Mutating a nanobody against a RidA family protein

The binder in this example, a nanobody, covers a surface made mostly of loops on a RidA family protein from Pseudomonadota. A loop near the target's N-terminus, two stretches further along and a loop near the C-terminus supply most of that surface, with small contributions from a helix and a strand. All structures and binding effects described here are predicted by computation, and none has been measured in the laboratory.

Target sequence: MGKRRSIDVEGFSHGANPIPAASRVGNIVMTGGVSGLDPATQTIPPDAAEQCRLMFANLRRILEAAGTSPDDVVKVTVWIRNQKVREVINPQWLAMFPNAASRPARHTLLNENLAGSLLIQCDAMAVITAG

Starting nanobody: QVQLVESGGGLVQAGGSLRLSCAASGSTYRFNEEGWYRQAPGKQRELVATINYDGSTNYADSVKGRFTISRDNAKNTVYLQMNSLKPEDTAVYYCRHEGAGMDGADFYWGQGTQVTVSS

The two are predicted to dock like this:
């Protein structure tokens, strides 16, 4: 058996693509793409702020399934379809990472070619530290 | 596995009507967006009409007022009602559905159905 573990979360789907929500090796967790998918309905709401809220909620679920939490996140990369979407990020960012002395790094990038209905998408890296 | 099957194409005289159907199978969840595209000889494939999961619709300018997209969720089928057909509507019509996902979207295409509008 290999040391790498695939992390799956119920309701997080890529259709026929064989992609886990995250992968973990030892203390390192890397998520795949994280979107504003509603896991109960498999739809993406048209509103950017709602997509962003769901995206951060989904990120939390993925981190928890991997055995970690937002406290262990080192970096988040955020992709936005257009610059107006940038304004929806900080309310959710501050809610997840409220301590200014203990926030992950963030890189926010424009990608006009986000797939389908996505206005915003992220990925994250976490490092689990001994308690 | 998701499969889309179009039907309803054919030959029709200008001014006539056709109704295309796209039946979907193999999905346990509804699609985020469903729609129709068309490709005329020598041209790029173009959007005709879409319907979002919430029922909102979008149409290409060239078909507004003549074409209507609708959905029957019980039959898992999307329709394109094409009225007042013109020779320039001649094309292969494809249904395309978007399945939403965490890393992106999956797009499913039907095989296409030929619509030919004669003068």

Residues are numbered sequentially along each chain, not by an antibody numbering scheme. At the start, the binder's CDR1 and CDR2 lie along target residues Gln42 to Pro46, while CDR3 reaches the target loops around His14, Val34 and Gly116. Each trial mutates the working design, meaning the best design so far, and is judged against it.

1. M102E is worth a look, because it is predicted to impair binding to the target. The binder's Met102, in CDR3, rests against the target's Phe12, His14, Val34, Leu37 and Asn58, and its backbone hydrogen-bonds to Ser13, Ser35 and Gln121. With glutamate here, no reliable pose emerges. The likely reason is that a largely nonpolar site suits methionine but offers a carboxylate little in return for the water it must shed. Met102 stays.

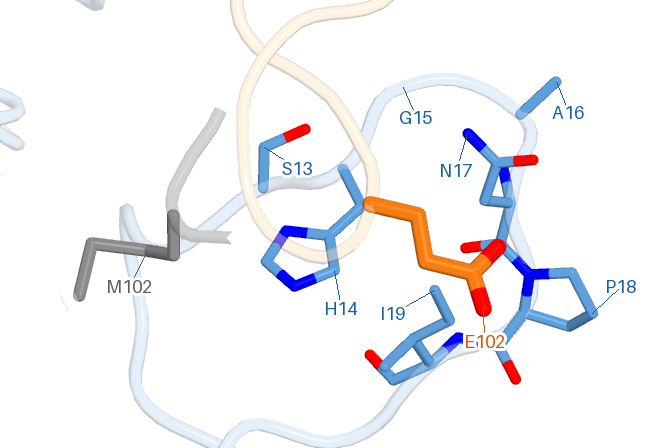
M102E, laid onto the earlier design's pose near target residues Ser13 to Ile19, with the old side chain gray, the new one orange and the target's residues blue. Here and below, any dashes link polar atoms that lie close in one sampled model; only those that persist from model to model count as bonds in the text.

2. The E98D+G104R variant looks, in the model, like a worse binder than the working design. In CDR3, Glu98 lies against the target's Gly116 and hydrogen-bonds to both the backbone and side chain of Ser117, while Gly104 only grazes the target's Ala115, Leu118 and Gln121. The variant cannot be placed with confidence. Aspartate may be too short to reach Ser117, or arginine too large for its space, and the trial cannot separate the two. Neither is kept.

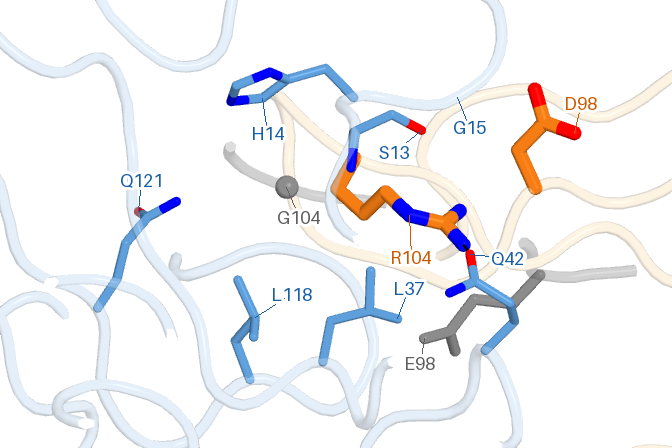
G104R and E98D, with target residues including His14, Leu37, Gln42, Leu118 and Gln121.

3. Consider N52F+G101F. Relative to the working design, the predicted affinity for the target is raised. Asn52 in CDR2 has no steady contact, whereas Phe52 meets the target's Pro46. In CDR3, Gly101 gives up a backbone hydrogen bond to the target's Ser35, and Phe101 lies against His14 and Gly15 instead. The binder's Met102 gains packing on Ser35 but loses its bond to Gln121, and the binder's Asp106 loses its bond to Asn17. Flat aromatic rings suit proline, histidine and exposed glycine, so the new packing plausibly outweighs the lost bonds, although each ring's share is unknown. Both mutations enter the working design.

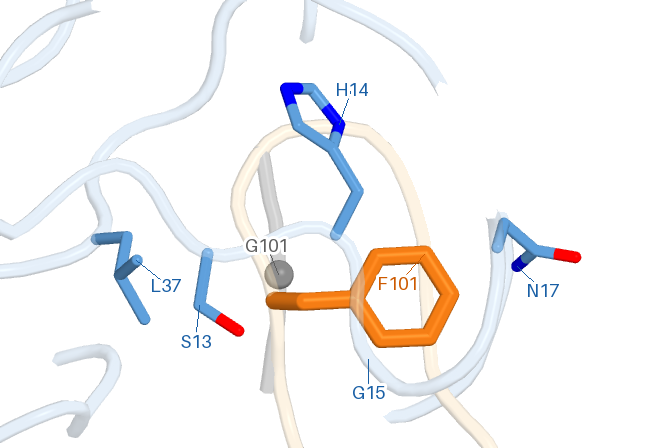
G101F, with the target's Ser13, His14, Gly15, Asn17 and Leu37.

4. G104P merits attention, because it is expected to impair binding severely. Gly104 makes only glancing contact with the target's Ala115, Leu118 and Gln121, yet its replacement leaves no dependable pose. Proline restricts the backbone and removes an amide hydrogen, so it may deny CDR3 the shape that positions the neighboring residues. The mutation is discarded.

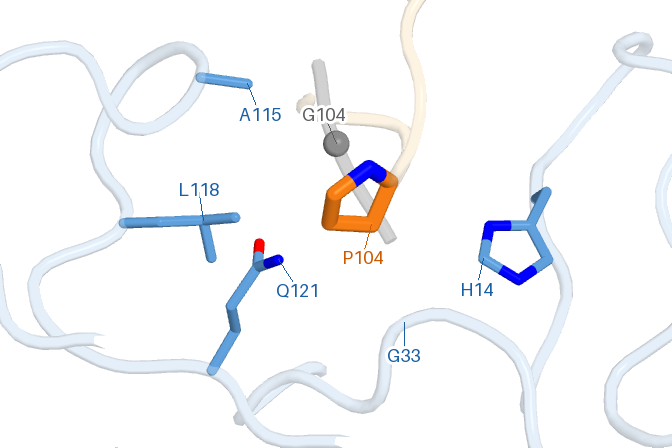
G104P, with the target's His14, Gly33, Ala115, Leu118 and Gln121.

5. The D103N variant is modelled as neither a better nor a worse binder than the working design. Asp103 in CDR3 touches the target's His14 and Gly33, hydrogen-bonds to His14, and bonds through its backbone to Gln121. Asn103 loses those bonds but keeps the packing and extends it to the target's Ile19, while the binder's Phe101 gains a backbone bond to Ser35. The exchange appears even, suggesting that the negative charge is dispensable. Asp103 is retained.

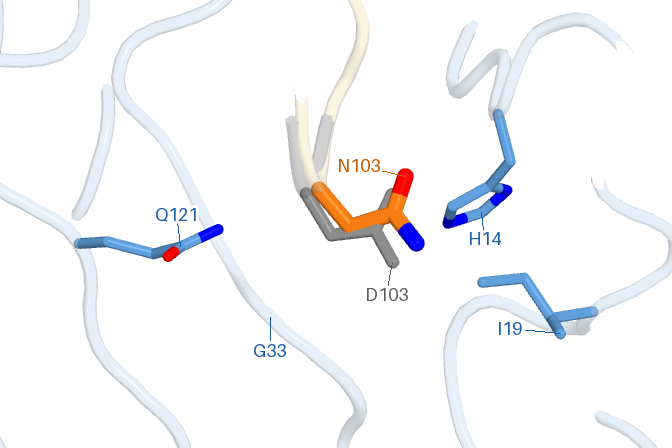
D103N, with the target's His14, Ile19, Gly33 and Gln121.

6. Consider N32K+F52L+G104I. The computed affinity falls far below that of the working design. Asn32 in CDR1 bridges two target loops, hydrogen-bonding to Ser117 and to the backbone of Ile44, against which it also packs. Lysine is a poor substitute for that short amide, leucine lacks the flat face that Phe52 presents to the target's Pro46, and isoleucine adds branched bulk where Gly104 skims the target. Any of these could be responsible, and with no trustworthy pose the contacts cannot decide. None is kept.

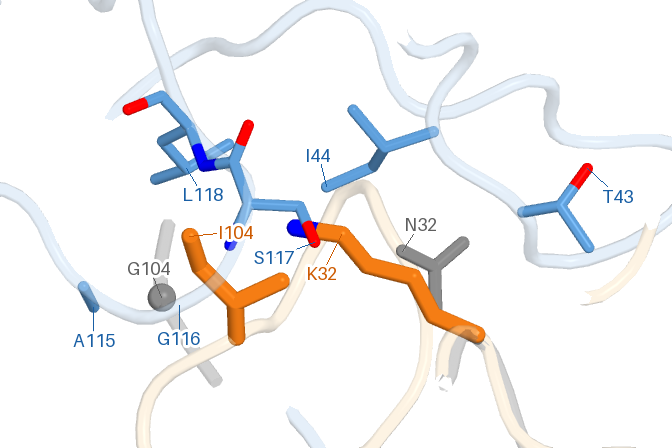
G104I and N32K, laid onto the earlier design's pose, with the target's Thr43, Ile44 and Ala115 to Leu118.

7. G99L is worth examining, because it is predicted to improve binding. Neither glycine nor leucine at this CDR3 position makes steady contact with the target, so the contacts do not explain the result. One possibility is that replacing a flexible glycine helps the loop hold its bound shape. Leu99 joins the working design.

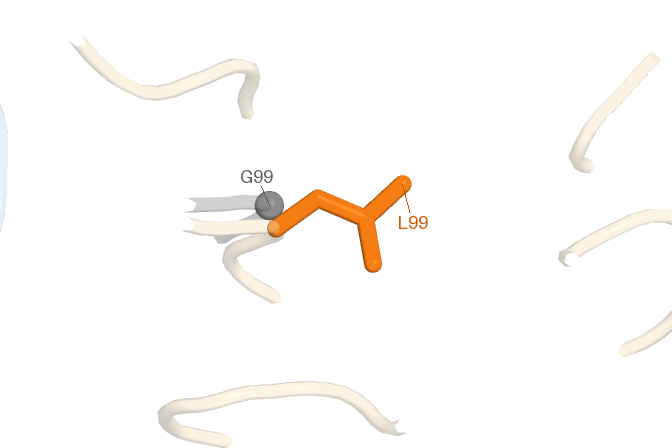
G99L, with no target residue close enough to be drawn.

8. The G104S variant looks, by prediction, like a better binder than the working design. Gly104 brushes the target's Ala115 and Leu118, and Ser104 brushes His14, Asn17 and Ala115 just as lightly. Meanwhile the binder's Met102 loses its backbone bond with Ser35 and its contact with Asn58, and the binder's Asp103 stops packing on His14. These changes do not account for the gain. Taken with the arginine, proline and isoleucine variants, the result suggests room for a small side chain that leaves the backbone fairly free. Ser104 is carried forward.

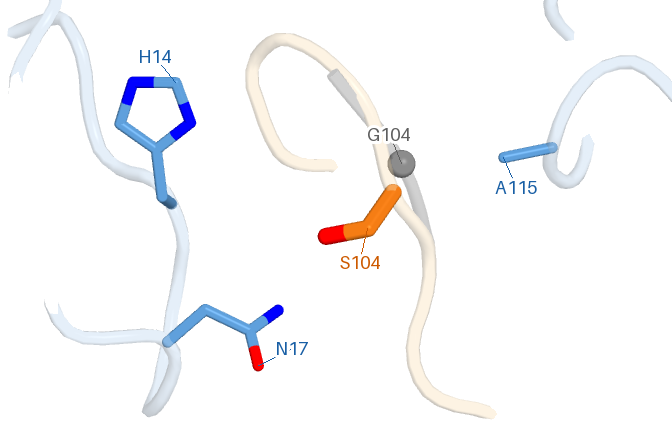
G104S, with the target's His14, Asn17 and Ala115.

9. Consider R30N. Relative to the working design, the modelled affinity is raised. Arg30 in CDR1 leans on the target's Thr43, whereas Asn30 hydrogen-bonds to the backbone of Thr41. The binder's Tyr29 gains contact with the target's Ser13, and the binder's Tyr53 shifts from Ile44 and Pro45 to Thr41. A short amide seems to suit this uncharged, polar stretch better than a long cationic side chain, perhaps by letting its neighbors settle differently. Asn30 is adopted.

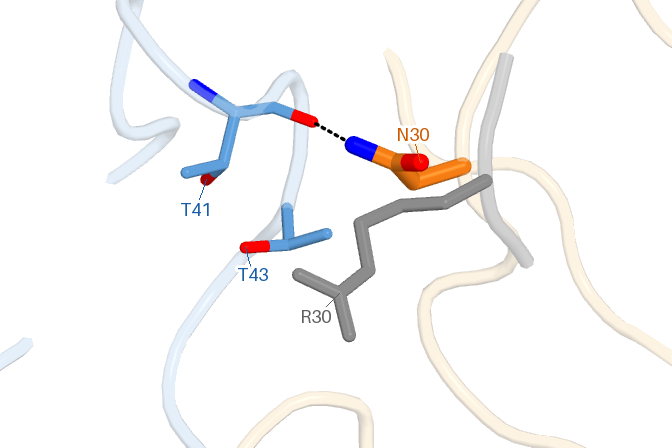
R30N, with the target's Thr41 and Thr43.

10. D106E is worth a look, because it is predicted to leave binding about where it is. Asp106 in CDR3 no longer has a steady partner, and the longer Glu106 only just reaches the target's Ala16. The charge is conserved and the new contact is marginal, which fits a position at the edge of the interface. The working design keeps Asp106.

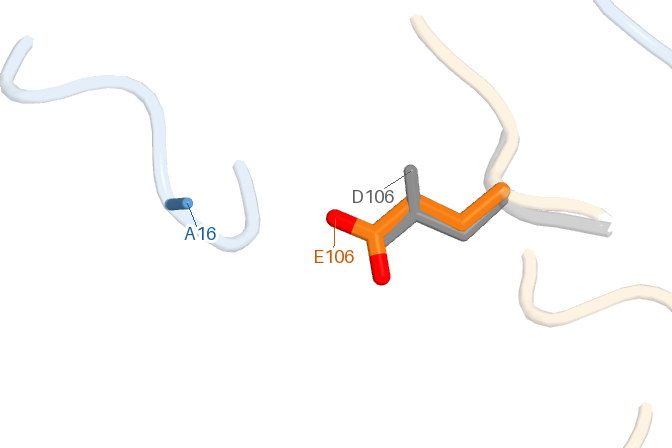
D106E, with the target's Ala16.

11. The S56R variant is computed to be a worse binder than the working design. Ser56 in CDR2 scarcely meets the target's Pro46. Arg56 packs against it, and the binder's Tyr53 recovers contact with Ile44 and Pro45. In CDR1, however, Tyr29 loses its hydrogen bond and packing with the target's Ser13, and Asn30 loses its bond to Thr41. The long side chain may shift the binder enough that a local gain costs more elsewhere. The mutation is dropped.

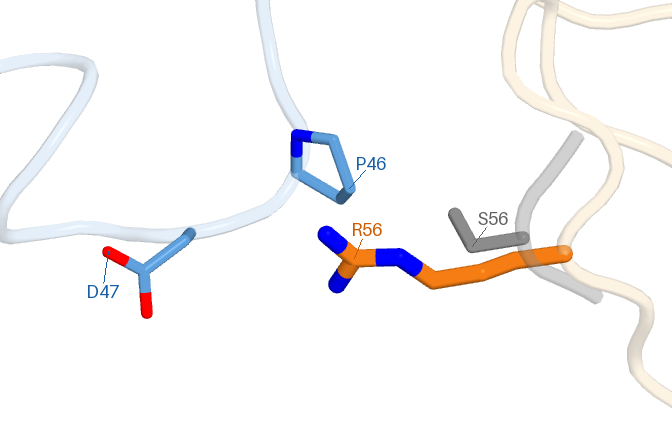
S56R, with the target's Pro46 and Asp47.

12. Consider F52N+S104G. The expected affinity is sharply lowered when these two positions return to their starting residues. Asn52 only skims the target's Ile44 and Pro46, where Phe52 packs on the proline, and Gly104 retains just the faint touch on Ala115. The binder's Tyr29 also loses hold of the target's Ser13 and Gln42. Trial 8 already favors serine over glycine, so the loss cannot be assigned to the missing ring alone. Phe52 and Ser104 stay.

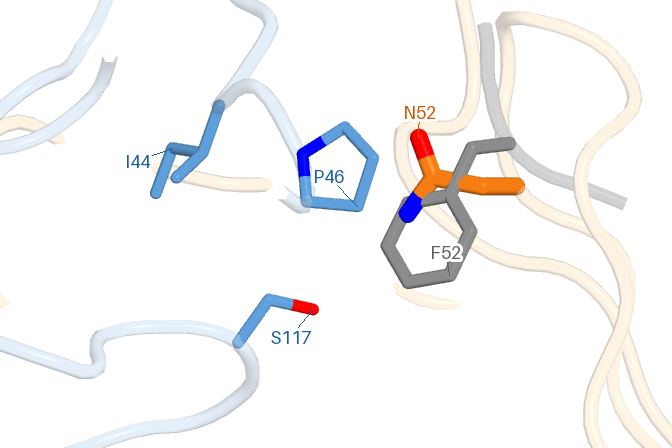
F52N, with the target's Ile44, Pro46 and Ser117.

13. N32Y+F101V deserves attention, because it is predicted to impair binding greatly. Asn32 sits against the target's Thr43 and Ile44 while bonding to the Ile44 backbone and Ser117, and Phe101 spreads across the target's Ser13, His14 and Gly15. No convincing pose is found for the variant. Tyrosine may crowd the first site and valine may cover too little of the second, but neither effect is isolated. Both are set aside.

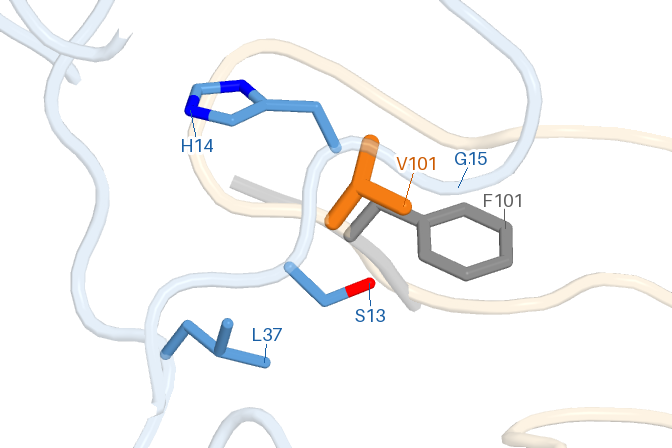
F101V, with the target's Ser13, His14, Gly15 and Leu37.

14. The N32P variant looks, in the model, like a far worse binder than the working design. Pro32 still touches the target's Thr43 but loses the packing on Ile44 and the hydrogen bonds to Ile44 and Ser117. The binder's Glu98 gains contact with Ser117, while its Tyr29 parts from Ser13 and Gln42. This single mutation shows that the position matters. Proline cannot donate hydrogen bonds and may also reshape CDR1, and a need for a compact amide would fit the lysine and tyrosine variants too. Asn32 stays.

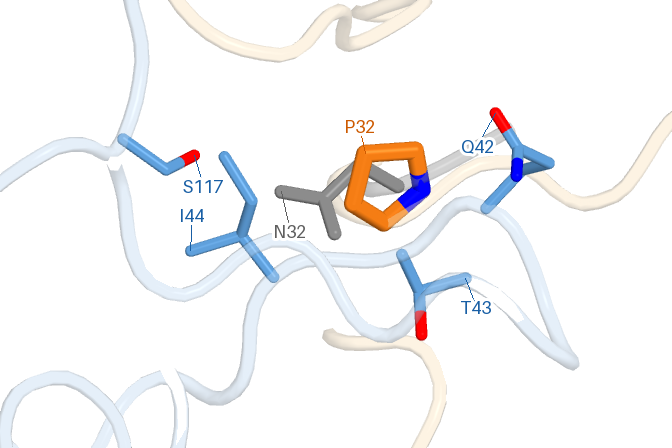
N32P, with the target's Gln42, Thr43, Ile44 and Ser117.

15. Consider F101L+S104G. Relative to the working design, the predicted affinity is greatly lowered. Leu101 keeps contact with the target's His14 and forms a backbone bond to Ser35, but no longer covers Ser13 or Gly15. Gly104 grazes the target's Ala115, Leu118 and Gln121, leaving His14 and Asn17. The binder's Met102 regains its links to Ser35 and Asn58, and its Tyr53 regains Pro45, yet Tyr29 again loses the target's Ser13 and Gln42. The broad ring probably fits better than leucine, though the loss of serine may explain much of the drop. Neither mutation is kept.

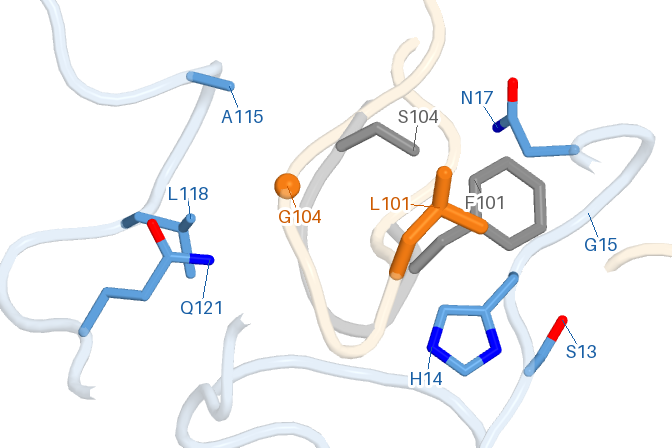
F101L and S104G, with target residues including Ser13, His14, Gly15, Ala115 and Gln121.

16. E33K+S56V+D106E is worth examining, because it is predicted to improve binding. Glu33 in CDR1 hardly reaches the target's Ser117, whereas Lys33 hydrogen-bonds to it, and the binder's Asn32 gives up its own bond to that serine. Val56 turns a faint contact with the target's Pro46 into packing, without the CDR1 losses seen with arginine. Glu106 again just brushes the target's Ala16. Because D106E alone makes little difference, the gain probably comes from Lys33, Val56 or both. All three are carried forward.

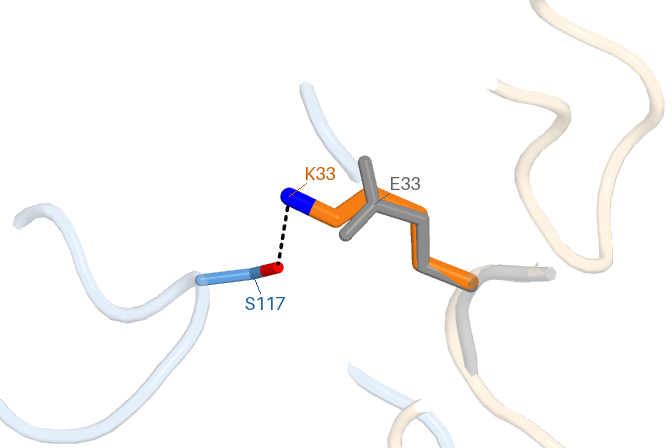
E33K, with the target's Ser117.

The design from trial 16 is the best overall. It carries R30N+E33K+N52F+S56V+G99L+G101F+G104S+D106E, has a confidently modelled interface, and is predicted to bind far better than the starting nanobody.

Final nanobody: QVQLVESGGGLVQAGGSLRLSCAASGSTYNFNKEGWYRQAPGKQRELVATIFYDGVTNYADSVKGRFTISRDNAKNTVYLQMNSLKPEDTAVYYCRHELAFMDSAEFYWGQGTQVTVSS

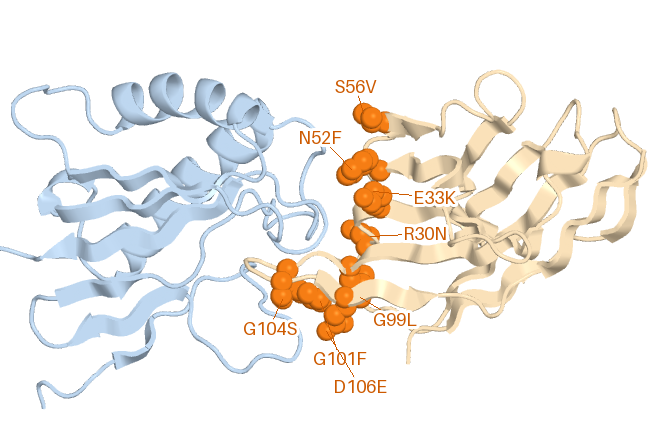
The whole final complex, with the target pale blue, the binder pale orange and the side chains that differ from the start shown as orange spheres.

Against this target, the predictions favor nonpolar side chains in CDR3 and CDR2. Binder position 102 suits methionine, which lies among the target's Phe12, His14, Val34 and Leu37, and position 101 suits an aromatic ring across Ser13 to Gly15. The target's Pro46 is covered by phenylalanine at binder position 52 and compact valine at 56. The support for these last three residues comes from combined mutations.

The favored polar contacts run from the binder's Asn30 and Asn32 to the target backbone at Thr41 and Ile44, and from its Lys33 and Glu98 to the target's Ser117. The binder's Tyr29 is never mutated, but the loss of its hold on the target's Ser13 repeatedly accompanies weaker predicted binding. Within CDR3, the predictions also prefer leucine at 99 and serine at 104, although neither is explained by direct contact, and they tolerate conservative changes at 103 and 106.

The clearest changes to avoid are glutamate at binder position 102, proline at 32 or 104, and arginine at 56. Bulky residues at 32 or 104, a shorter acid at 98, and the loss of either ring at 52 or 101 also appear only in variants with poorer predicted binding, though always alongside other mutations.